The target is a bacterial bAvd-like domain-containing protein, and the sequence used here may represent only one domain of it. The site is a largely helical surface where exposed hydrophobic side chains lie among charged ones. The binder is an antibody Fv, with each chain numbered sequentially rather than by an antibody scheme. All structures and effects on binding are computed, and none has been measured.

Target: MALQFPKYERHVLSAEIRSTLNRVLHLTVQAAKRYHKKTTLQDLDIEVEFLRALVRKARRLGYITPNRYEVWSRHIDEIGRMVGGWIRSVSGDSR

Starting design: VH: EVQLQQSGAELVKPGASVKLSCTASGFSITEYGMHWVKQRPEQGLEWIGRIEPKSGDTRYDPKFQGKATITADTSSNSAYLQVSSLTSEDTAVYYCARSAVHYPVFNYWGQGTSVTVSS VL: DIQMTQTTSSLSASLGDRVTISCRASQDIERYLNWYQQKPDGTVKLLIYYSSRLISGVPSRFSGSGSGTDYSLTISNLEQEDVATYFCQQAYSELVTFGGGTKLEIK

The predicted pose of the binder on its target:
Amino acid sequence: MALQFPKYERHVLSAEIRSTLNRVLHLTVQAAKRYHKKTTLQDLDIEVEFLRALVRKARRLGYITPNRYEVWSRHIDEIGRMVGGWIRSVSGDSR
Amino acid sequence: EVQLQQSGAELVKPGASVKLSCTASGFSITEYGMHWVKQRPEQGLEWIGRIEPKSGDTRYDPKFQGKATITADTSSNSAYLQVSSLTSEDTAVYYCARSAVHYPVFNYWGQGTSVTVSS
Amino acid sequence: DIQMTQTTSSLSASLGDRVTISCRASQDIERYLNWYQQKPDGTVKLLIYYSSRLISGVPSRFSGSGSGTDYSLTISNLEQEDVATYFCQQAYSELVTFGGGTKLEIK
Repeated sequence: MALQFPKYERHVLSAEIRSTLNRVLHLTVQAAKRYHKKTTLQDLDIEVEFLRALVRKARRLGYITPNRYEVWSRHIDEIGRMVGGWIRSVSGDSR
Repeated sequence: EVQLQQSGAELVKPGASVKLSCTASGFSITEYGMHWVKQRPEQGLEWIGRIEPKSGDTRYDPKFQGKATITADTSSNSAYLQVSSLTSEDTAVYYCARSAVHYPVFNYWGQGTSVTVSS
Repeated sequence: DIQMTQTTSSLSASLGDRVTISCRASQDIERYLNWYQQKPDGTVKLLIYYSSRLISGVPSRFSGSGSGTDYSLTISNLEQEDVATYFCQQAYSELVTFGGGTKLEIK
């Protein structure tokens, strides 16, 4: 059981975190450049929540230290609050 | 605005194949995962599989391996589902849906395509 | 293979009621649980993702909760437009599975 998971899952999980972070950055740029941004911001919110969940999984599996987890979680929380505020600011817009 | 437009209803004979289409507008399918879901009459939803159009990578539920083939055409921004060797068990509504590539949250769905397998 | 169970297949309630629909996973899915509404005409839409996060545009009378293996969708102040079948879906595995659905009717 233990032999089948730690090494392989670590590599796969690390790649997923990098991929998700890149998508968050891409969606952020898209939302900043688009006039009609509600759909892009919803997709961004979903990806940020996925990123948070992946980092939590890395901590549970022991792939990152508690200190690194705390630092990353704080940054992700800040990003999430910014995205939430951004969504609210465009709620009155038609698109 | 995001939309998934599916091809029209199909009436097909047992043993044949059918190919259904799902055309996206308002986004590029190369940035997402495209999924297919089956619903038999008066039944629940069954996930068939997905494609990552950028790479061509696919994943299927084992029940549909060899039965269903999912493809995509990035130039037409469309995903396709082919179901082969049709039987009455394949009579269903087939939905396409979009998610983040590796996070299957289906935030947009097509309208569904009815397939009826009849003699 | 993660099995999702909605033991209540059909539920009847009155306008204004509060109803709760349950969903159980065969293993811990770490809150990777989504809820969908399928209207009688076949239209499917996402209501809630990650157990409790409400999609923009979904009425606030919808809420989700749960963790581990046990999840629920709550509809407060039931309205006629809520007549639908509700499905849970786990997003923990790339091999996606849905619950069997709970059909909600108004009496």

At the outset, target D43 is held by heavy Y32, R98 and N107, while heavy Y103 covers target I46 and F50. Light Y49 and R53 meet the acidic target residues D45 and E49, and light E30 pairs with target R60. The starting design is the first working design, the one to which mutations are added and against which they are judged.

## Design 1

With heavy Y32V, heavy Y103G and light Y49Q, the Fv is expected to be a weaker binder. The original tyrosines hydrogen-bond to target D43 (heavy Y32), cover I46 and F50 (heavy Y103), and bond to D45 while lying against I46 and E49 (light Y49). Losing so much aromatic surface is a plausible cause, but the variant has no reliable pose to examine.

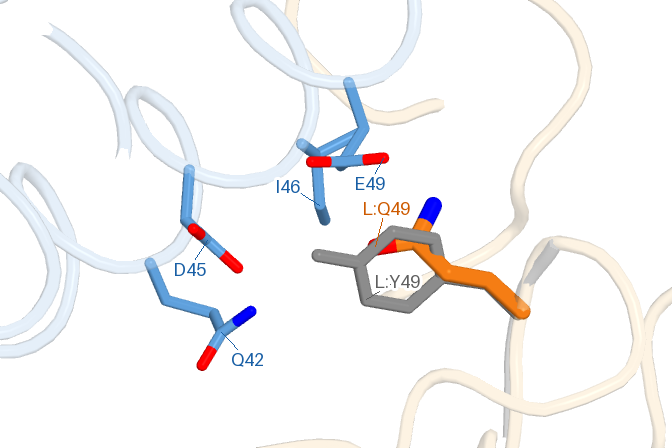
Light Y49Q overlaid on the working design's pose near target Q42, D45, I46 and E49, with the old side chain gray, the new one orange and target residues blue. Each close-up shows one of several predicted models, with close polar atoms joined by dashes; the text goes by what most predictions agree on, which may be fewer bonds.

## Design 2

Light Y49Q, I55N and S56G together give a weaker predicted binder. Light I55 and S56, in CDR-L2, only graze target Q42, so framework Y49 has the most contact to lose. The complex is not modelled with confidence, and the mutations cannot be separated.

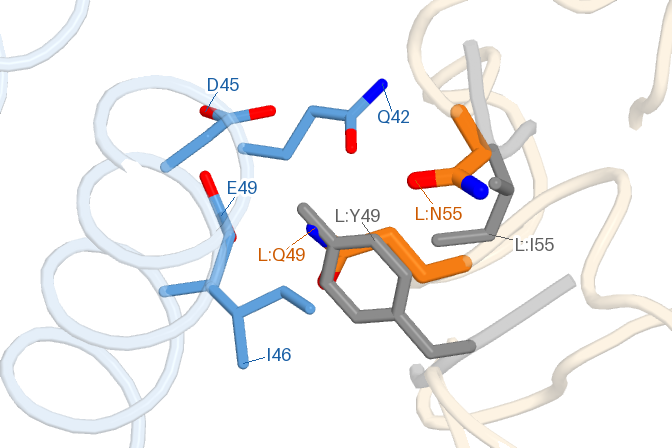
Light Y49Q and I55N beside target Q42, D45, I46 and E49.

## Design 3

Combining heavy E31G, heavy Y103K and light Y32S is expected to weaken binding. Heavy E31 only brushes target H26, but both tyrosines rest on target F50, with light Y32 also reaching A53. A charged lysine and a small serine probably cover this hydrophobic patch poorly, although their placement is uncertain.

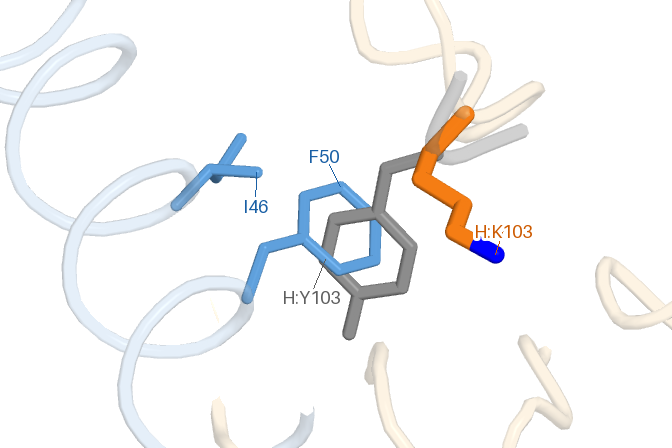
Heavy Y103K with target I46 and F50.

## Design 4

Light Y50K alone yields what is expected to be a weaker binder. This CDR-L2 tyrosine sits against target A53 and hydrogen-bonds to R56. No dependable pose emerges for the lysine, whose positive charge may be unwelcome so near the target arginine.

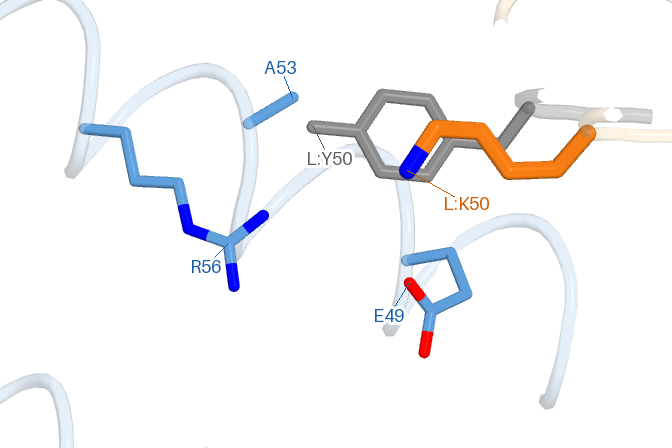
Light Y50K near target E49, A53 and R56.

## Design 5

The design carrying light Y50F, R53Y and Y92D is predicted to bind more weakly. Phenylalanine lacks the hydroxyl for bonding to target R56, and tyrosine cannot reproduce the salt bridges from light R53 to target D45 and E49. Light Y92 has only marginal contact with target K57. The lost polar pairings may matter, but the new interface is unresolved.

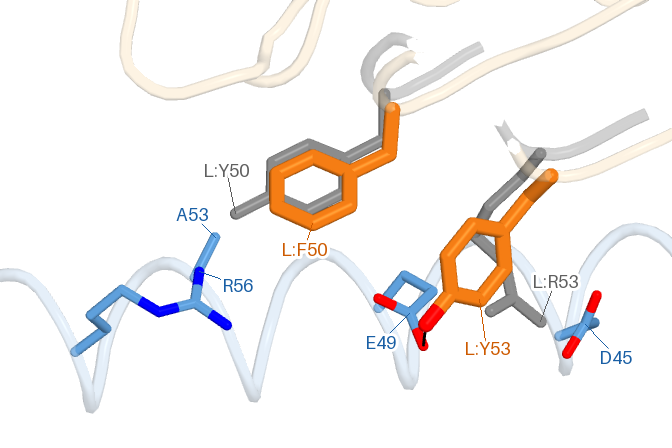
Light R53Y and Y50F with target D45, E49, A53 and R56.

## Design 6

Heavy Y103A, in CDR-H3, is expected to make a weaker binder. A methyl group replaces the ring that covers target I46 and F50, and the Fv no longer docks convincingly. As the only change, it suggests that this patch needs a substantial side chain over it.

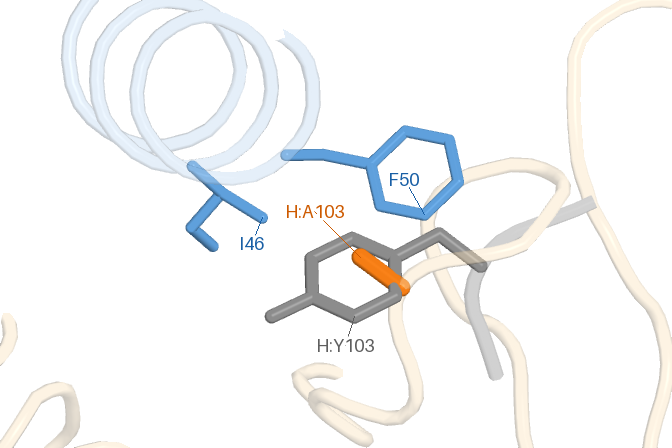
Heavy Y103A facing target I46 and F50.

## Design 7

Introducing heavy V101W lowers the predicted binding strength. The valine makes no persistent target contact, and the tryptophan variant cannot be placed reliably. Contacts do not explain the result, though the large ring might disturb CDR-H3.

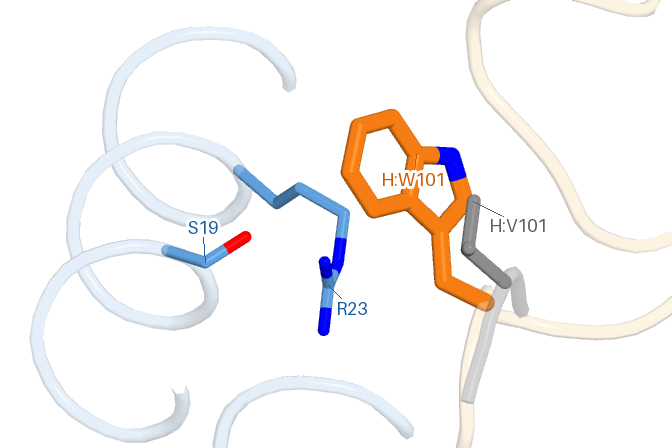
Heavy V101W near target S19 and R23.

## Design 8

For heavy H102S, heavy N107F and light Y49N together, the expectation is a weaker binder. Heavy H102 only skims target E16 and F50, whereas heavy N107 and light Y49 both lie against I46 and hydrogen-bond to D43 and D45, respectively. Phenylalanine cannot supply the asparagine's bond, but with the pose in doubt no single cause can be assigned.

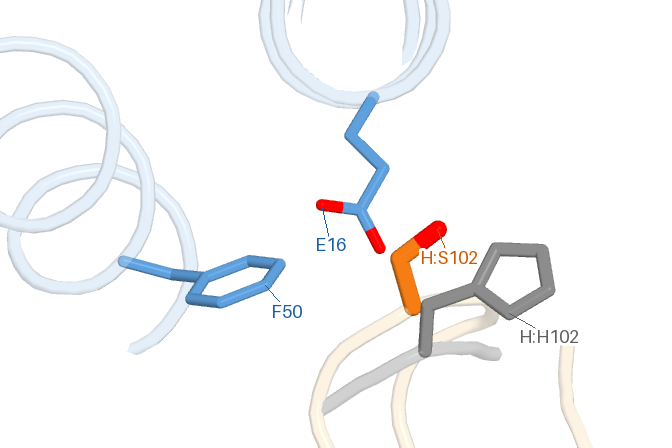
Heavy H102S with target E16 and F50.

## Design 9

Heavy A100L is expected to produce a much stronger binder. The CDR-H3 alanine hardly reaches target E47, whereas leucine fits against D43, I46 and E47. It probably fills vacant space, meeting the isoleucine and the nonpolar stems of the acidic residues. Elsewhere, heavy E31 gains hydrogen bonds to target H26 and Q30, and heavy V101 settles against R23. This becomes the working design.

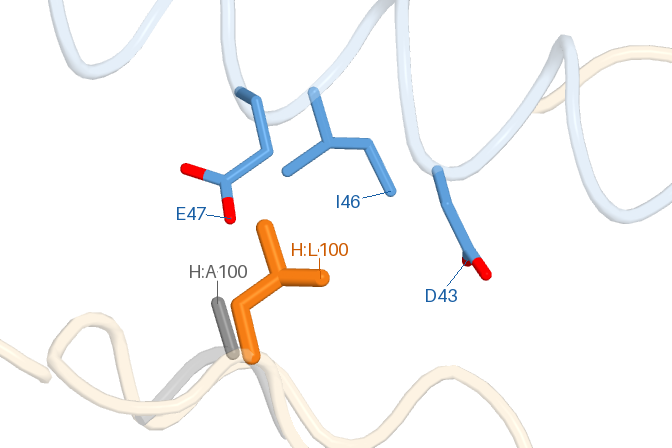
Heavy A100L with target D43, I46 and E47.

## Design 10

With heavy Y103F, the design is expected to be a much weaker binder. Only a hydroxyl is removed from the ring covering target I46 and F50, yet the predicted pose becomes unreliable. The tyrosine shows no hydrogen bond to the target, so its contacts do not account for the drop.

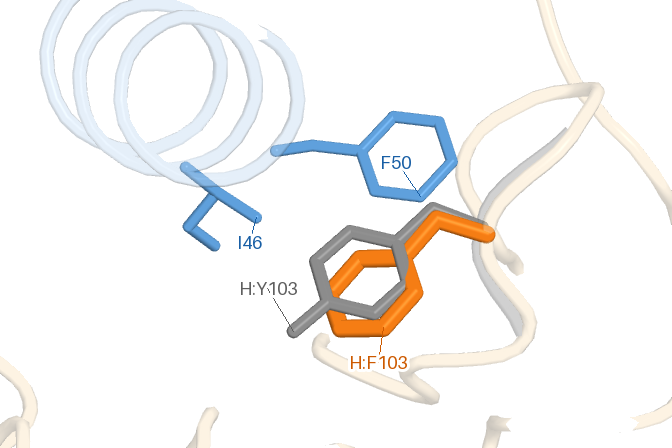
Heavy Y103F overlaid on the working design's pose, with target I46 and F50.

## Design 11

A far weaker binder is predicted for heavy Y32P. The CDR-H1 tyrosine both leans on and hydrogen-bonds to target D43, while proline keeps no lasting contact. Heavy E31 loses its bond to target H26, and heavy V101 and light I55 leave R23 and Q42, respectively. A new salt bridge from heavy E31 to target R34 and a hydrogen bond from heavy Y108 to Q42 apparently do not compensate. Proline may also distort the loop.

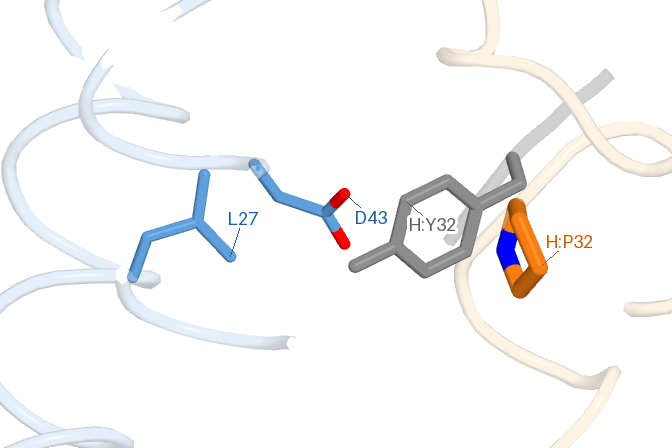
Heavy Y32P near target L27 and D43.

## Design 12

Heavy P53A, H102L and Y103F together are expected to give a stronger binder. Where histidine only grazes target S19, R23 and F50, heavy L102 packs against E16 and F50. Heavy F103 still covers I46 and F50, and position 53, in CDR-H2, has no consistent contact before or after. The backbone of heavy E31 now bonds to target R23 as heavy V101 leaves it, and heavy Y108 bonds to Q42.

Because Y103F alone is unfavorable in the predictions, its effect evidently depends on the accompanying mutations. Added hydrophobic contact from L102 is a plausible explanation, though it is not tested separately. All three mutations enter the working design.

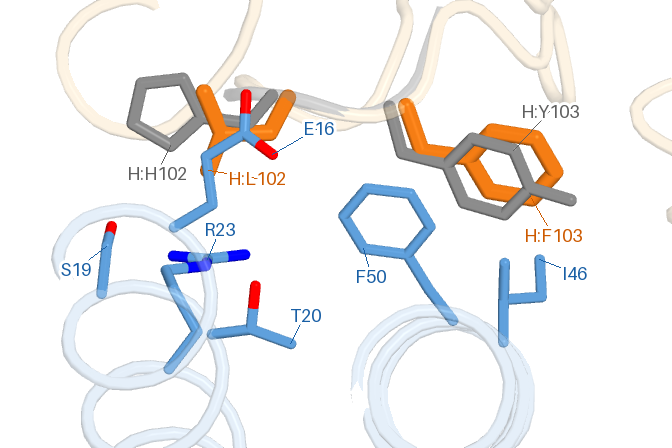
Heavy H102L and Y103F with target E16, S19, T20, R23, I46 and F50.

## Design 13

Heavy V101I is expected to leave the Fv a much weaker binder. The valine has no stable target contact in the working design, and the isoleucine variant yields no trustworthy pose. Together with V101W, this hints that CDR-H3 has little room for extra bulk here, something the contacts cannot confirm.

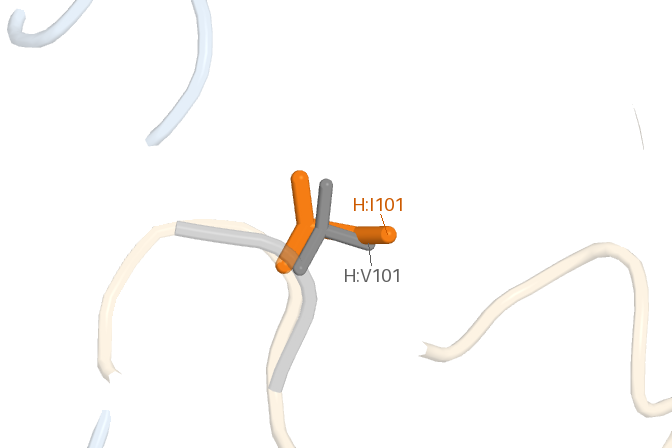
Heavy V101I overlaid on the working design's pose, with no target residue close enough to be drawn.

## Design 14

Light Y50L, S56W and Y92R make the Fv a stronger predicted binder. Serine 56 scarcely meets target Q42 and I87, but tryptophan spreads across K38, Q42, I87 and S91 and makes a backbone hydrogen bond to Q42. Light L50 keeps contact with target E49 while giving up A53 and the bond to R56. Light Y32 also leaves A53, and light I55 leaves Q42. Light R92 brings a like charge near target K57, which the tyrosine only brushed.

The broad tryptophan contact probably outweighs these apparent costs, although no variant isolates it. The working design takes on all three mutations.

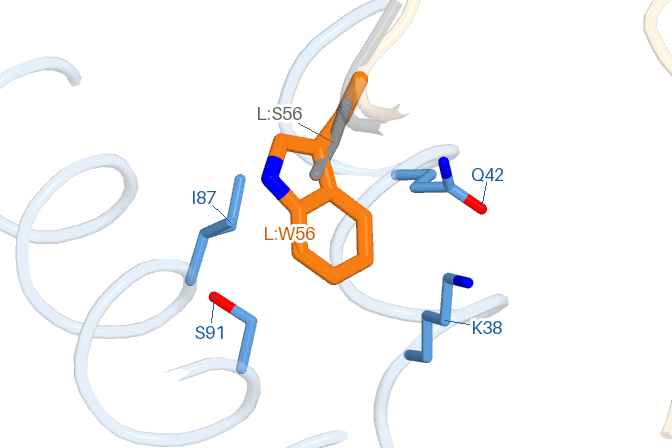
Light S56W with target K38, Q42, I87 and S91.

## Design 15

When heavy L100H, heavy F103L and light Y32R are combined, a much weaker binder is expected. Heavy H100 hydrogen-bonds to target E47 and contacts E47 and F50, but loses the leucine's contact with I46. Heavy L103 likewise keeps F50 and loses I46. Light R32 abandons F50 and adds another positive charge near target K57. Reduced cover of I46 and charge repulsion may both contribute.

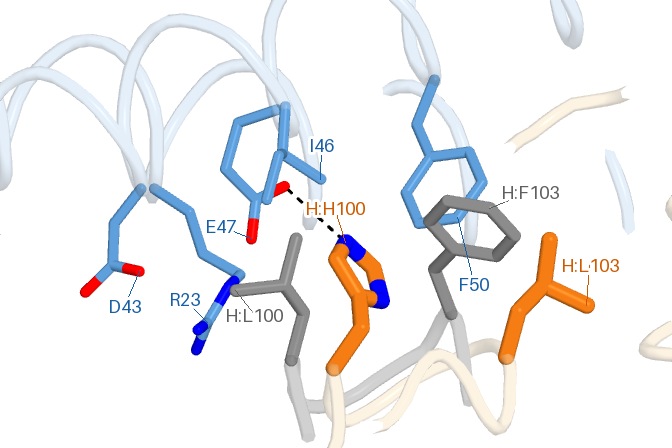
Heavy L100H and F103L with target R23, D43, I46, E47 and F50.

## Design 16

Heavy L102F, heavy F103R and light W56I are together expected to make a weaker binder. Heavy F102 loses target E16 and F50 and only grazes R23. Heavy R103 keeps F50 and bonds to T20 but releases I46. Of the tryptophan's contacts, light I56 retains only target I87, and the salt bridge from light E30 to target R60 disappears. Heavy V105 and light L50 gain contact with F50, seemingly too little to offset these losses.

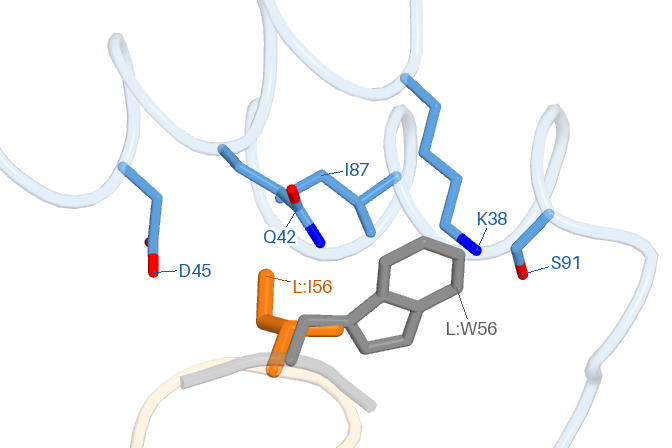
Light W56I with target K38, Q42, D45, I87 and S91.

## Design 17

The combination of heavy N107D, heavy Y108V and light R53A is expected to be a far weaker binder. Aspartate puts a negative charge where heavy N107 hydrogen-bonds to the acidic target D43. Valine lacks the reach and hydroxyl of heavy Y108, which contacts target T39 and bonds to Q42, and alanine cannot keep the salt bridge from light R53 to target E49. Each could be costly, but the variant's pose is too uncertain to tell.

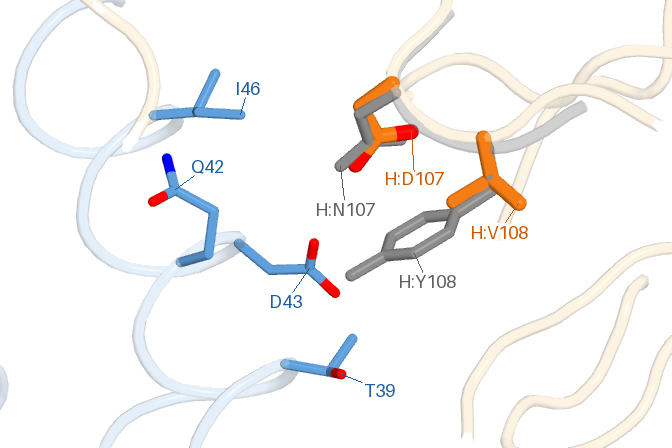
Heavy N107D and Y108V with target T39, Q42, D43 and I46.

## The resulting design and what the target favors

Design 14 is the best overall, carrying heavy P53A, A100L, H102L and Y103F with light Y50L, S56W and Y92R. Its interface is modelled with confidence, and it is expected to be a much stronger binder than the starting design.

Final sequence: VH: EVQLQQSGAELVKPGASVKLSCTASGFSITEYGMHWVKQRPEQGLEWIGRIEAKSGDTRYDPKFQGKATITADTSSNSAYLQVSSLTSEDTAVYYCARSLVLFPVFNYWGQGTSVTVSS VL: DIQMTQTTSSLSASLGDRVTISCRASQDIERYLNWYQQKPDGTVKLLIYLSSRLIWGVPSRFSGSGSGTDYSLTISNLEQEDVATYFCQQARSELVTFGGGTKLEIK

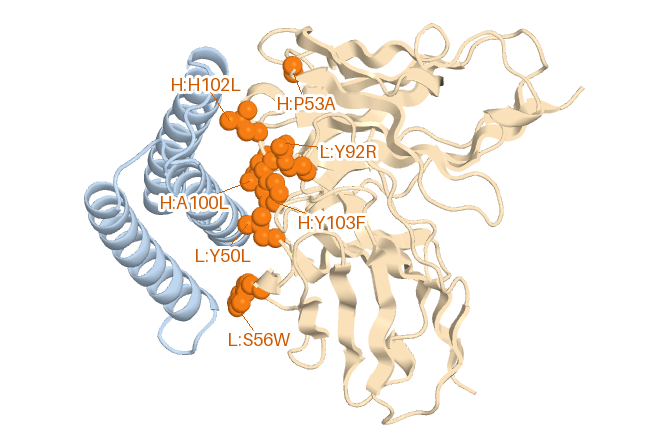
The whole final complex, with the target pale blue, the binder pale orange and side chains that differ from the start shown as orange spheres.

The predictions favor close hydrophobic cover of target I46 and F50. Leucine at heavy 100 is the only mutation that improves predicted binding on its own. It works alongside leucine at heavy 102 and aromatic rings at heavy 103, light 32 and light 49, with phenylalanine at heavy 103 favored only in combination with other changes. At the edge of the site, a broad ring at light 56 appears to suit the surface formed by target K38, Q42, I87 and S91.

Around this core, the favored designs keep complementary polar partners. Heavy Y32, R98 and N107 surround target D43, and heavy Y108 meets T39 and Q42. Heavy E31 bonds to target R23, H26 and Q30, light R53 pairs with E49, and light E30 pairs with K57 and R60.

The predictions argue against shrinking heavy 103, enlarging heavy V101, or placing proline at heavy 32 or lysine at light 50. On evidence from combined mutations only, they also disfavor uncovering target I46, placing an acid beside D43, and adding positive charge near K57 beyond that of light R92.